The target is an HMA domain-containing protein from Alicyclobacillaceae.

Target sequence: MAEMTVKVLGMTCDHCKRAVEQALQALPGVSKAQANVAAGLATIEFTKQLSEEAVKVAIEDAGYDWGGKA

Starting minibinder: GKSLDEVLDEALREIKRNPKKTIRGVLRKKLIAFLPEKGVSDSEFEEILEKYNDELMSKDYEKAKKVIEKVREDLRKAIERALSR

Folding the sequences together gives this model.
């Protein structure tokens, strides 16, 4: 079990939280994704190696900006 | 400023040029600064995007033409509601 916390720019509401969580949850090997709108962060728990590039692409595919690892 | 139709046409052109980007990714970035100026909240916009999310996560330009017409209609109604407030 591993964990990554990343900055997500542009989350402003509960719909934003769900969209980011859904996009991250769809990545292979992700067991849990939890977004915190107020903090501008998402925490991703995963069981296989998860590249930062894959996380960045997922965030941007949902229409938010990647802010780097926290 | 730009009309809704102009912003959506720009989004379609960007989708055609960028086959690695999802429709949702392009649409949200084009509209997020525009819609508050028209009185449509981020929450209202995200609700519309959520409604069509399966279609919007595609990278297919032909699907983009179809789903953007659905989004256009919902956004037009949201803007009209905002004007009547």
């Amino acid at each position: 079990m591993a964990e990554m916390t990343v900055k997500v720019l542009g989350m402003t509401c509960d719909h934003c939280k769900r969209a980011v969580e859904q996009a991250l949850q769809a990545l292979p090997g992700v067991s849990k994704a939890q977004a915190n709108v107020a903090a501008g962060l998402a925490t991703i728990e995963f069981t296989k190696q998860l590249s930062e590039e894959a996380v960045k692409v997922a965030i941007e595919d949902a229409g938010y900006d990647w802010g780097g690892k926290a | 400023g730009k009309s809704l139709d102009e912003v959506l046409d720009e989004a379609l052109r960007e989708i055609k040029r960028n086959p690695k980007k999802t429709i949702r990714g392009v649409l949200r970035k084009k509209l997020i600064a525009f819609l508050p100026e028209k009185g449509v909240s981020d929450s209202e916009f995200e609700e519309i995007l959520e409604k069509y999310n399966d279609e919007l996560m595609s990278k297919d330009y032909e699907k983009a033409k179809k789903v953007i017409e659905k989004v256009r209609e919902d956004l037009r109604k949201a803007i009209e509601r905002a004007l009547s407030r």

All structures and changes in binding described here are computational predictions, not laboratory measurements.

## Design 1: positions 7 and 20

Mutating the binder's Val7 to Ile and Lys20 to Glu improves the modelled interface, and this design becomes the incumbent. Position 7, in helix 1, has no lasting target contact with either side chain, while loop position 20 only grazes the target's Asp61. Binder Arg28 loses its hydrogen bond to target Tyr64. These contacts do not explain the gain, and neither mutation can be credited alone.

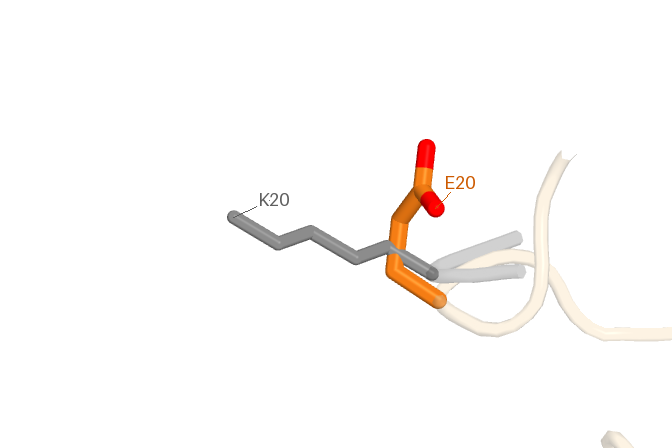
Lys20 to Glu, with the old side chain gray and the new one orange; target residues are blue in close-ups, but none is near enough to appear here. These views use one predicted model apiece and draw its polar contacts as dashes; the discussion ignores those that don't recur across predictions.

## Design 2: position 28

With Arg28 to Gln, in helix 2, the modelled interface deteriorates sharply, and no reliable binding pose emerges. The arginine hydrogen-bonds to the backbone of the target's Gly10 and Gly63 and rests against Gly63 and Tyr64. Glutamine also donates hydrogen bonds, but is probably too short to bridge these loops.

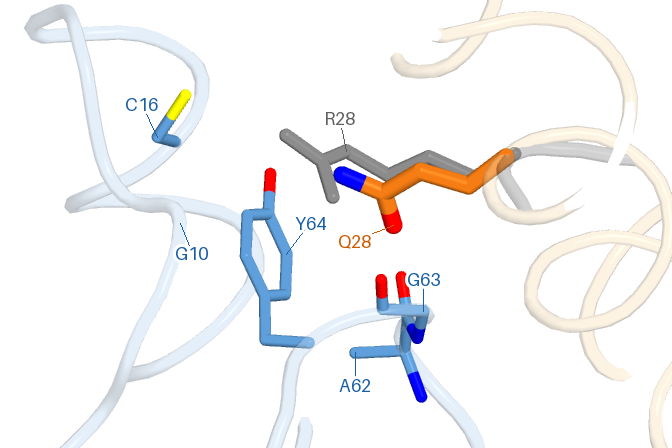
Arg28 to Gln, overlaid on the incumbent's pose, with target Gly10, Gly63 and Tyr64.

## Design 3: position 42

Asp42 to Gln, in helix 3, leaves the modelled interface essentially unchanged, so the incumbent stays. Glutamine keeps aspartate's hydrogen bond and packing with target Thr12 and adds a bond to the target's Gly10 backbone. Binder Arg24 gains a hydrogen bond to target Tyr64, while binder Ser43 stops packing on target Cys13. Extra hydrogen bonds need not bring a net gain.

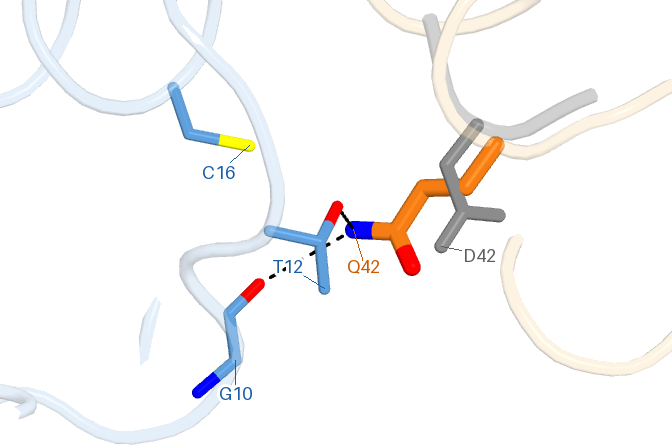
Asp42 to Gln, with target Gly10, Thr12 and Cys16.

## Design 4: positions 24 and 50

Combining Arg24 to Tyr with Glu50 to Arg makes the modelled interface deteriorate severely, leaving no credible pose. In the incumbent, Arg24 lies against target Ala62 and hydrogen-bonds to its backbone. Glu50 hydrogen-bonds to the target's His15 and forms a salt bridge with its Arg18. Charge reversal beside Arg18 could cause repulsion, but either mutation may be responsible.

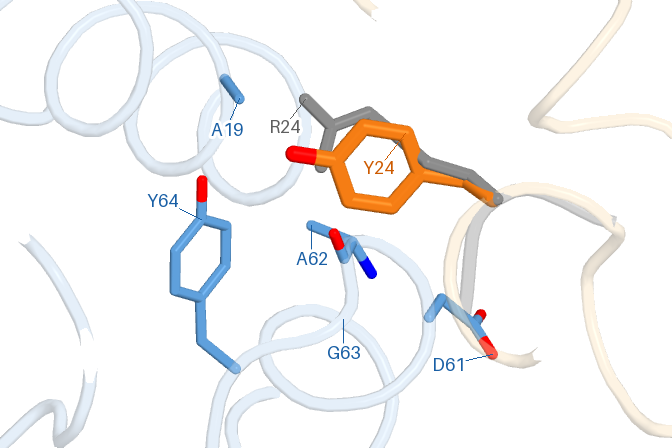
Arg24 to Tyr, overlaid on the incumbent's pose, with target Asp61, Ala62 and Tyr64.

## Design 5: position 28

Arg28 to Ile brings a steep deterioration of the modelled interface, again without a dependable pose. Isoleucine's side chain cannot donate hydrogen bonds to the target's Gly10 and Gly63. Together with the glutamine result, this suggests that the site needs both arginine's reach and its polar tip.

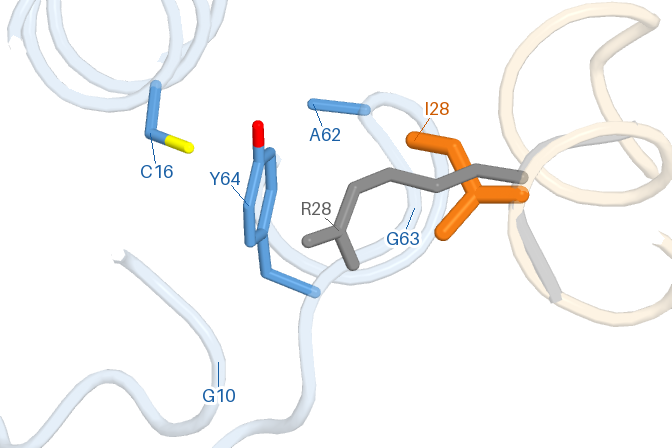
Arg28 to Ile, overlaid on the incumbent's pose, with target Gly10, Gly63 and Tyr64.

## Design 6: position 29

When Lys29 in helix 2 becomes Leu, the modelled interface deteriorates greatly. Leucine still packs against target Gly63 but cannot form lysine's salt bridge with Asp65, on a target strand. Binder Arg28 recovers its bond to target Tyr64, yet the missing charge pair appears to matter more.

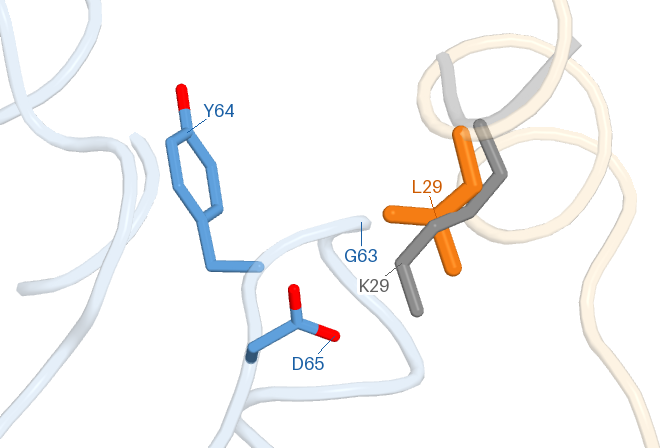
Lys29 to Leu, with target Gly63, Tyr64 and Asp65.

## Design 7: positions 43 and 57

Ser43 to Glu and Met57 to Lys, both in helix 3, make the modelled interface deteriorate drastically, with no trustworthy pose. Serine had rested against target Cys13, and methionine against target Asp61. Both mutations put charge into a packing contact, and this design alone cannot separate their effects.

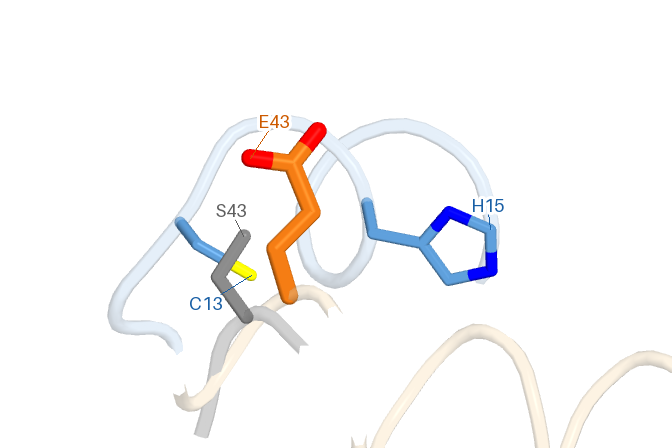
Ser43 to Glu, with target Cys13 and His15.

## Design 8: position 25

The modelled interface improves with Gly25 to Arg, in helix 2, giving a new incumbent that also retains Ile7 and Glu20. Glycine offered a backbone hydrogen bond to target Asp61. Arginine instead lies along target Glu60 and forms a salt bridge with it. Binder Arg24 also gains a hydrogen bond to target Tyr64, and binder Met57 packs against target Ala62. A long, positive side chain plausibly suits this acidic stretch of target helix.

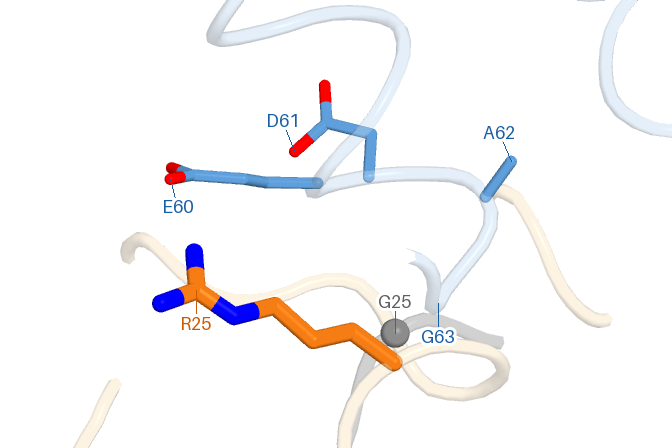
Gly25 to Arg, with target Glu60, Asp61, Ala62 and Gly63.

## Design 9: position 46

Changing Glu46 to Asn, in helix 3, causes the modelled interface to deteriorate sharply, and no convincing pose remains. Glutamate fits against the target's Cys13, His15 and Cys16 and hydrogen-bonds to its Tyr64. Shorter, neutral asparagine probably cannot serve both roles, though length and charge are not tested separately.

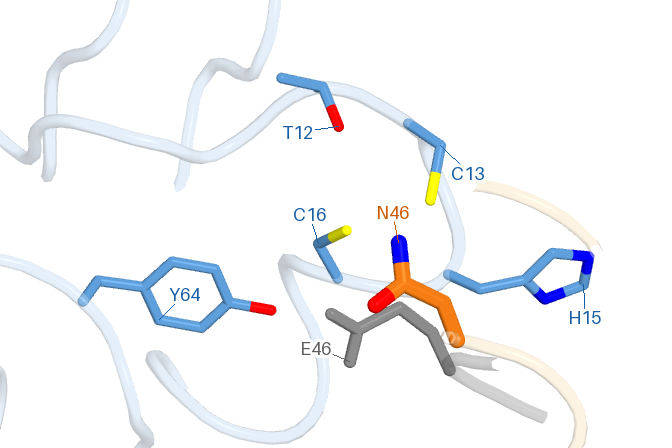
Glu46 to Asn, with target Cys13, His15, Cys16 and Tyr64.

## Design 10: position 50

Glu50 to Asp produces a large deterioration in the modelled interface. The salt bridge with target Arg18 survives, but the hydrogen bond to target His15 disappears. Aspartate has the same charge and one less methylene, so reaching both partners seems to be what counts.

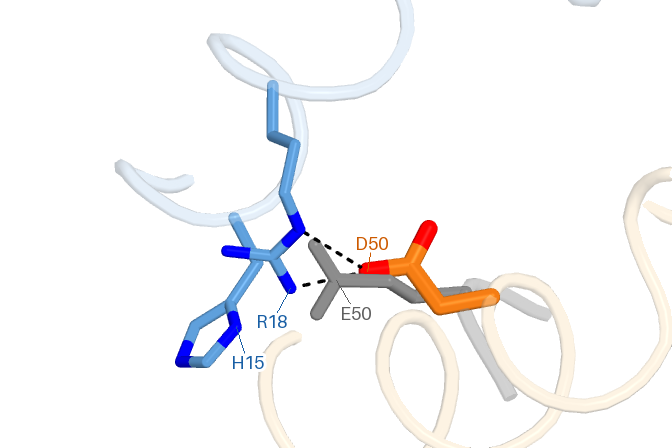
Glu50 to Asp, with target His15 and Arg18.

## Design 11: positions 29 and 43

With Lys29 to Tyr and Ser43 to Asn, the modelled interface deteriorates. Tyrosine gives up the salt bridge to target Asp65 and finds no stable partner. Asparagine packs against the target's Cys13 and His15, which serine only skims in this incumbent, and hydrogen-bonds to His15. Other contacts shift, including loss of binder Arg28's bond to target Gly10. Losing Lys29 is a plausible cause, given design 6, but is not isolated here.

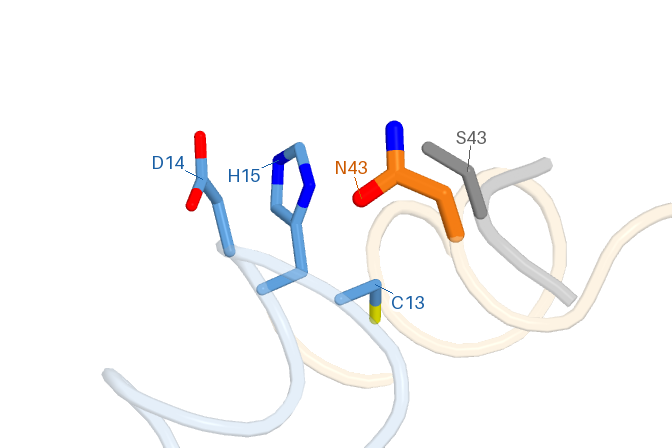
Ser43 to Asn, with target Cys13, Asp14 and His15.

## Design 12: positions 24 and 25

Arg24 to Trp together with Arg25 to Tyr makes the modelled interface deteriorate severely, and the binder has no reliable placement. The arginines supplied hydrogen bonds to the target's Ala62 and Tyr64 and the salt bridge to its Glu60. Bulky, neutral rings probably match this acidic region poorly, although their individual costs are unknown.

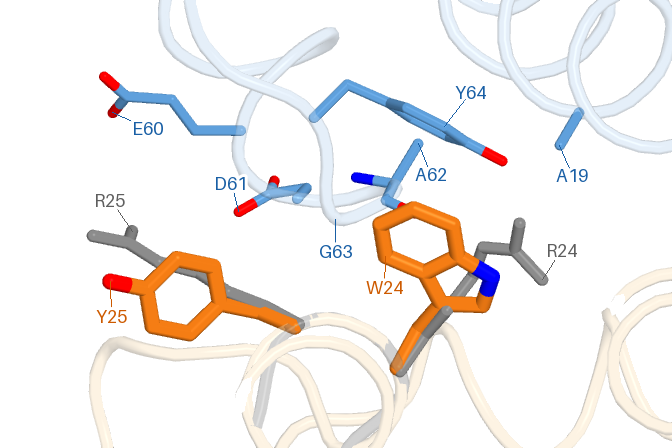
Arg24 to Trp and Arg25 to Tyr, overlaid on the incumbent's pose, with target Glu60, Ala62 and Tyr64.

## Design 13: position 43

The modelled interface deteriorates when Ser43 becomes Lys. Both side chains merely brush the target's Cys13 and His15, so the contacts offer no explanation.

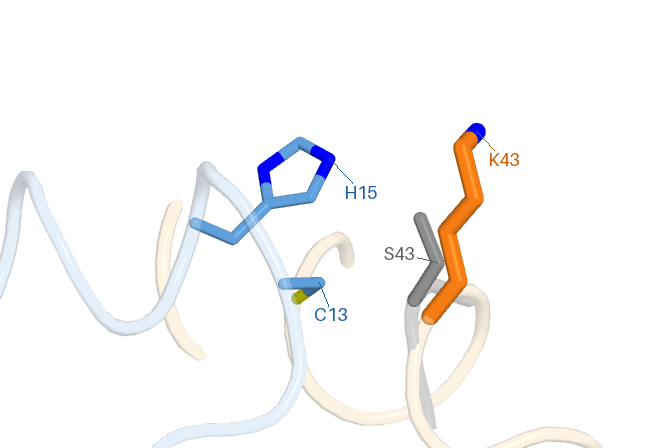
Ser43 to Lys, with target Cys13 and His15.

## Design 14: position 43

Ser43 to Glu holds the modelled interface about level, and the incumbent stands. Contact with the target's Cys13 and His15 stays marginal. This tolerance points to Met57 to Lys as the likelier problem in design 7, although the incumbent has changed since then.

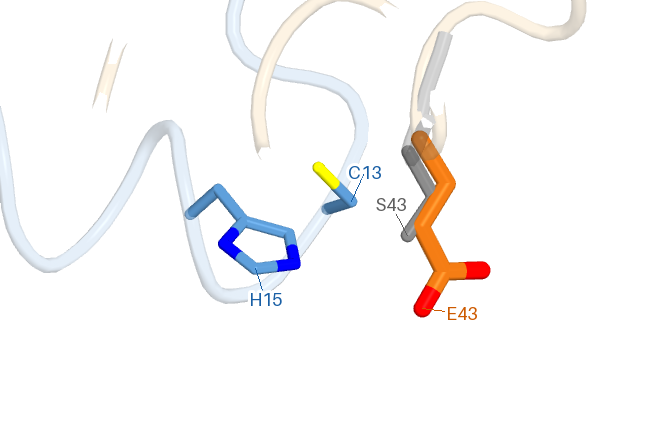
Ser43 to Glu, with target Cys13 and His15.

## Design 15: positions 42 and 43

Pairing Asp42 to Val with Ser43 to Gln makes no appreciable difference to the modelled interface, and neither mutation is kept. Before and after, position 42 only skirts target Thr12, and position 43 the target's Cys13 and His15. Both appear to sit at the rim of the interface.

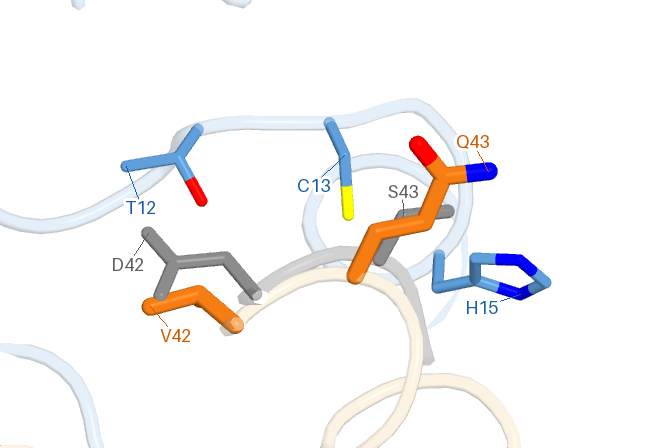
Asp42 to Val and Ser43 to Gln, with target Thr12, Cys13 and His15.

## Design 16: positions 29 and 42

After Lys29 to Glu and Asp42 to Ser, the modelled interface deteriorates greatly. The salt bridge to target Asp65 vanishes, as does binder Arg28's bond to target Gly10. Binder Lys59 gains a salt bridge with target Asp61, and binder Arg25 packs on target Gly63, without making up the loss. Position 42 remains peripheral and has tolerated other residues, so charge reversal at 29 is the likelier cause.

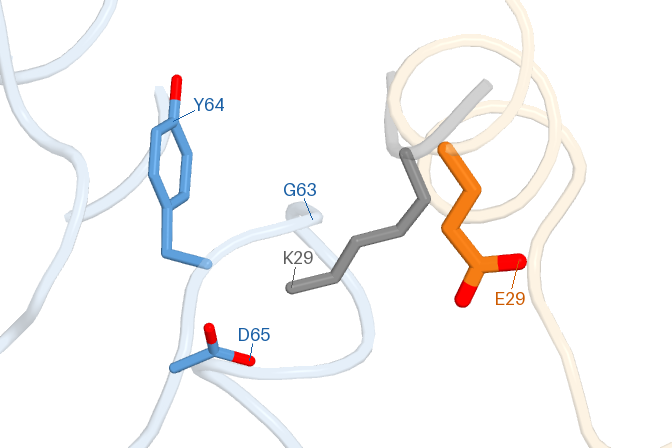
Lys29 to Glu, with target Gly63, Tyr64 and Asp65.

## Design 17: positions 50 and 57

Glu50 to Asp with Met57 to Leu leads to a steep deterioration of the modelled interface. Aspartate again keeps the target's Arg18 but loses its His15. Leucine scarcely reaches target Asp61, whereas methionine packed against both Asp61 and Ala62. Since Glu50 to Asp is very costly alone, leucine's share is uncertain.

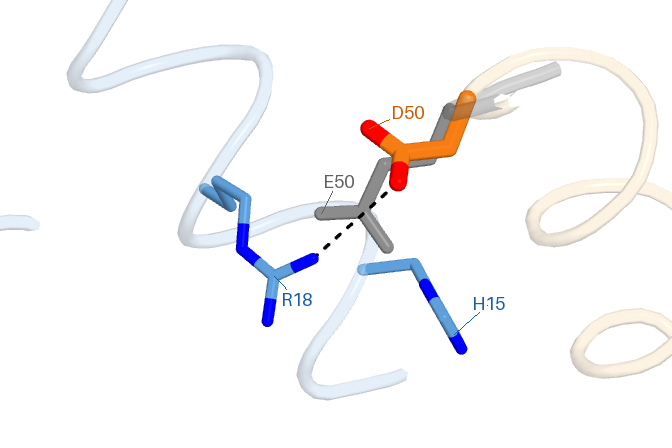
Glu50 to Asp, with target His15 and Arg18.

## What the predictions favor

Design 8 is the best overall, carrying Val7 to Ile, Lys20 to Glu and Gly25 to Arg. Its interface is modelled with confidence and is far better than the starting one.

Final sequence: GKSLDEILDEALREIKRNPEKTIRRVLRKKLIAFLPEKGVSDSEFEEILEKYNDELMSKDYEKAKKVIEKVREDLRKAIERALSR

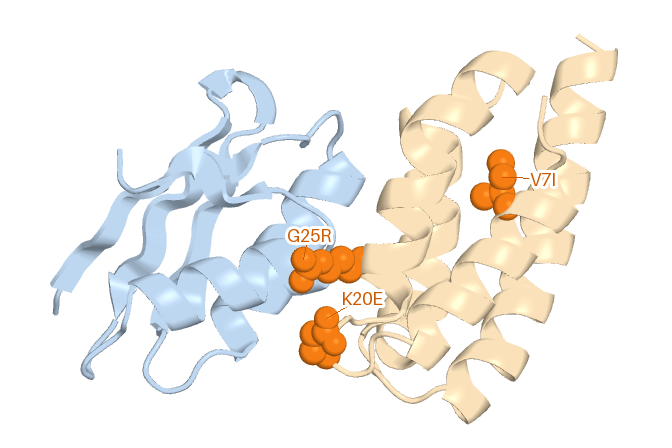
The final complex, with the target pale blue, the binder pale orange and side chains that differ from the start as orange spheres.

On binder helix 2, the predictions favor long, positive side chains: Arg25 for the target's Glu60, Lys29 for its Asp65, and Arg28 for its Gly10 and Gly63 backbone. Arg24, bonded to the target's Ala62 and Tyr64, also looks worth keeping, though it was only changed alongside other mutations.

On helix 3, they favor full-length glutamates: Glu46 by the target's cysteines and Tyr64, and Glu50 spanning its His15 and Arg18. Flexible, nonpolar Met57 appears suited to the target's Asp61 and Ala62, on less direct evidence. Binder Thr22 and Glu47 contact target Asp61 and His15 respectively, but remain untested.

Binder positions 42 and 43 accept several substitutions without predicted gain, though lysine at 43 is disfavored. Above all, the predictions argue against shortening the key charged side chains, neutralizing or reversing their charges, or replacing the helix 2 arginines with aromatic rings.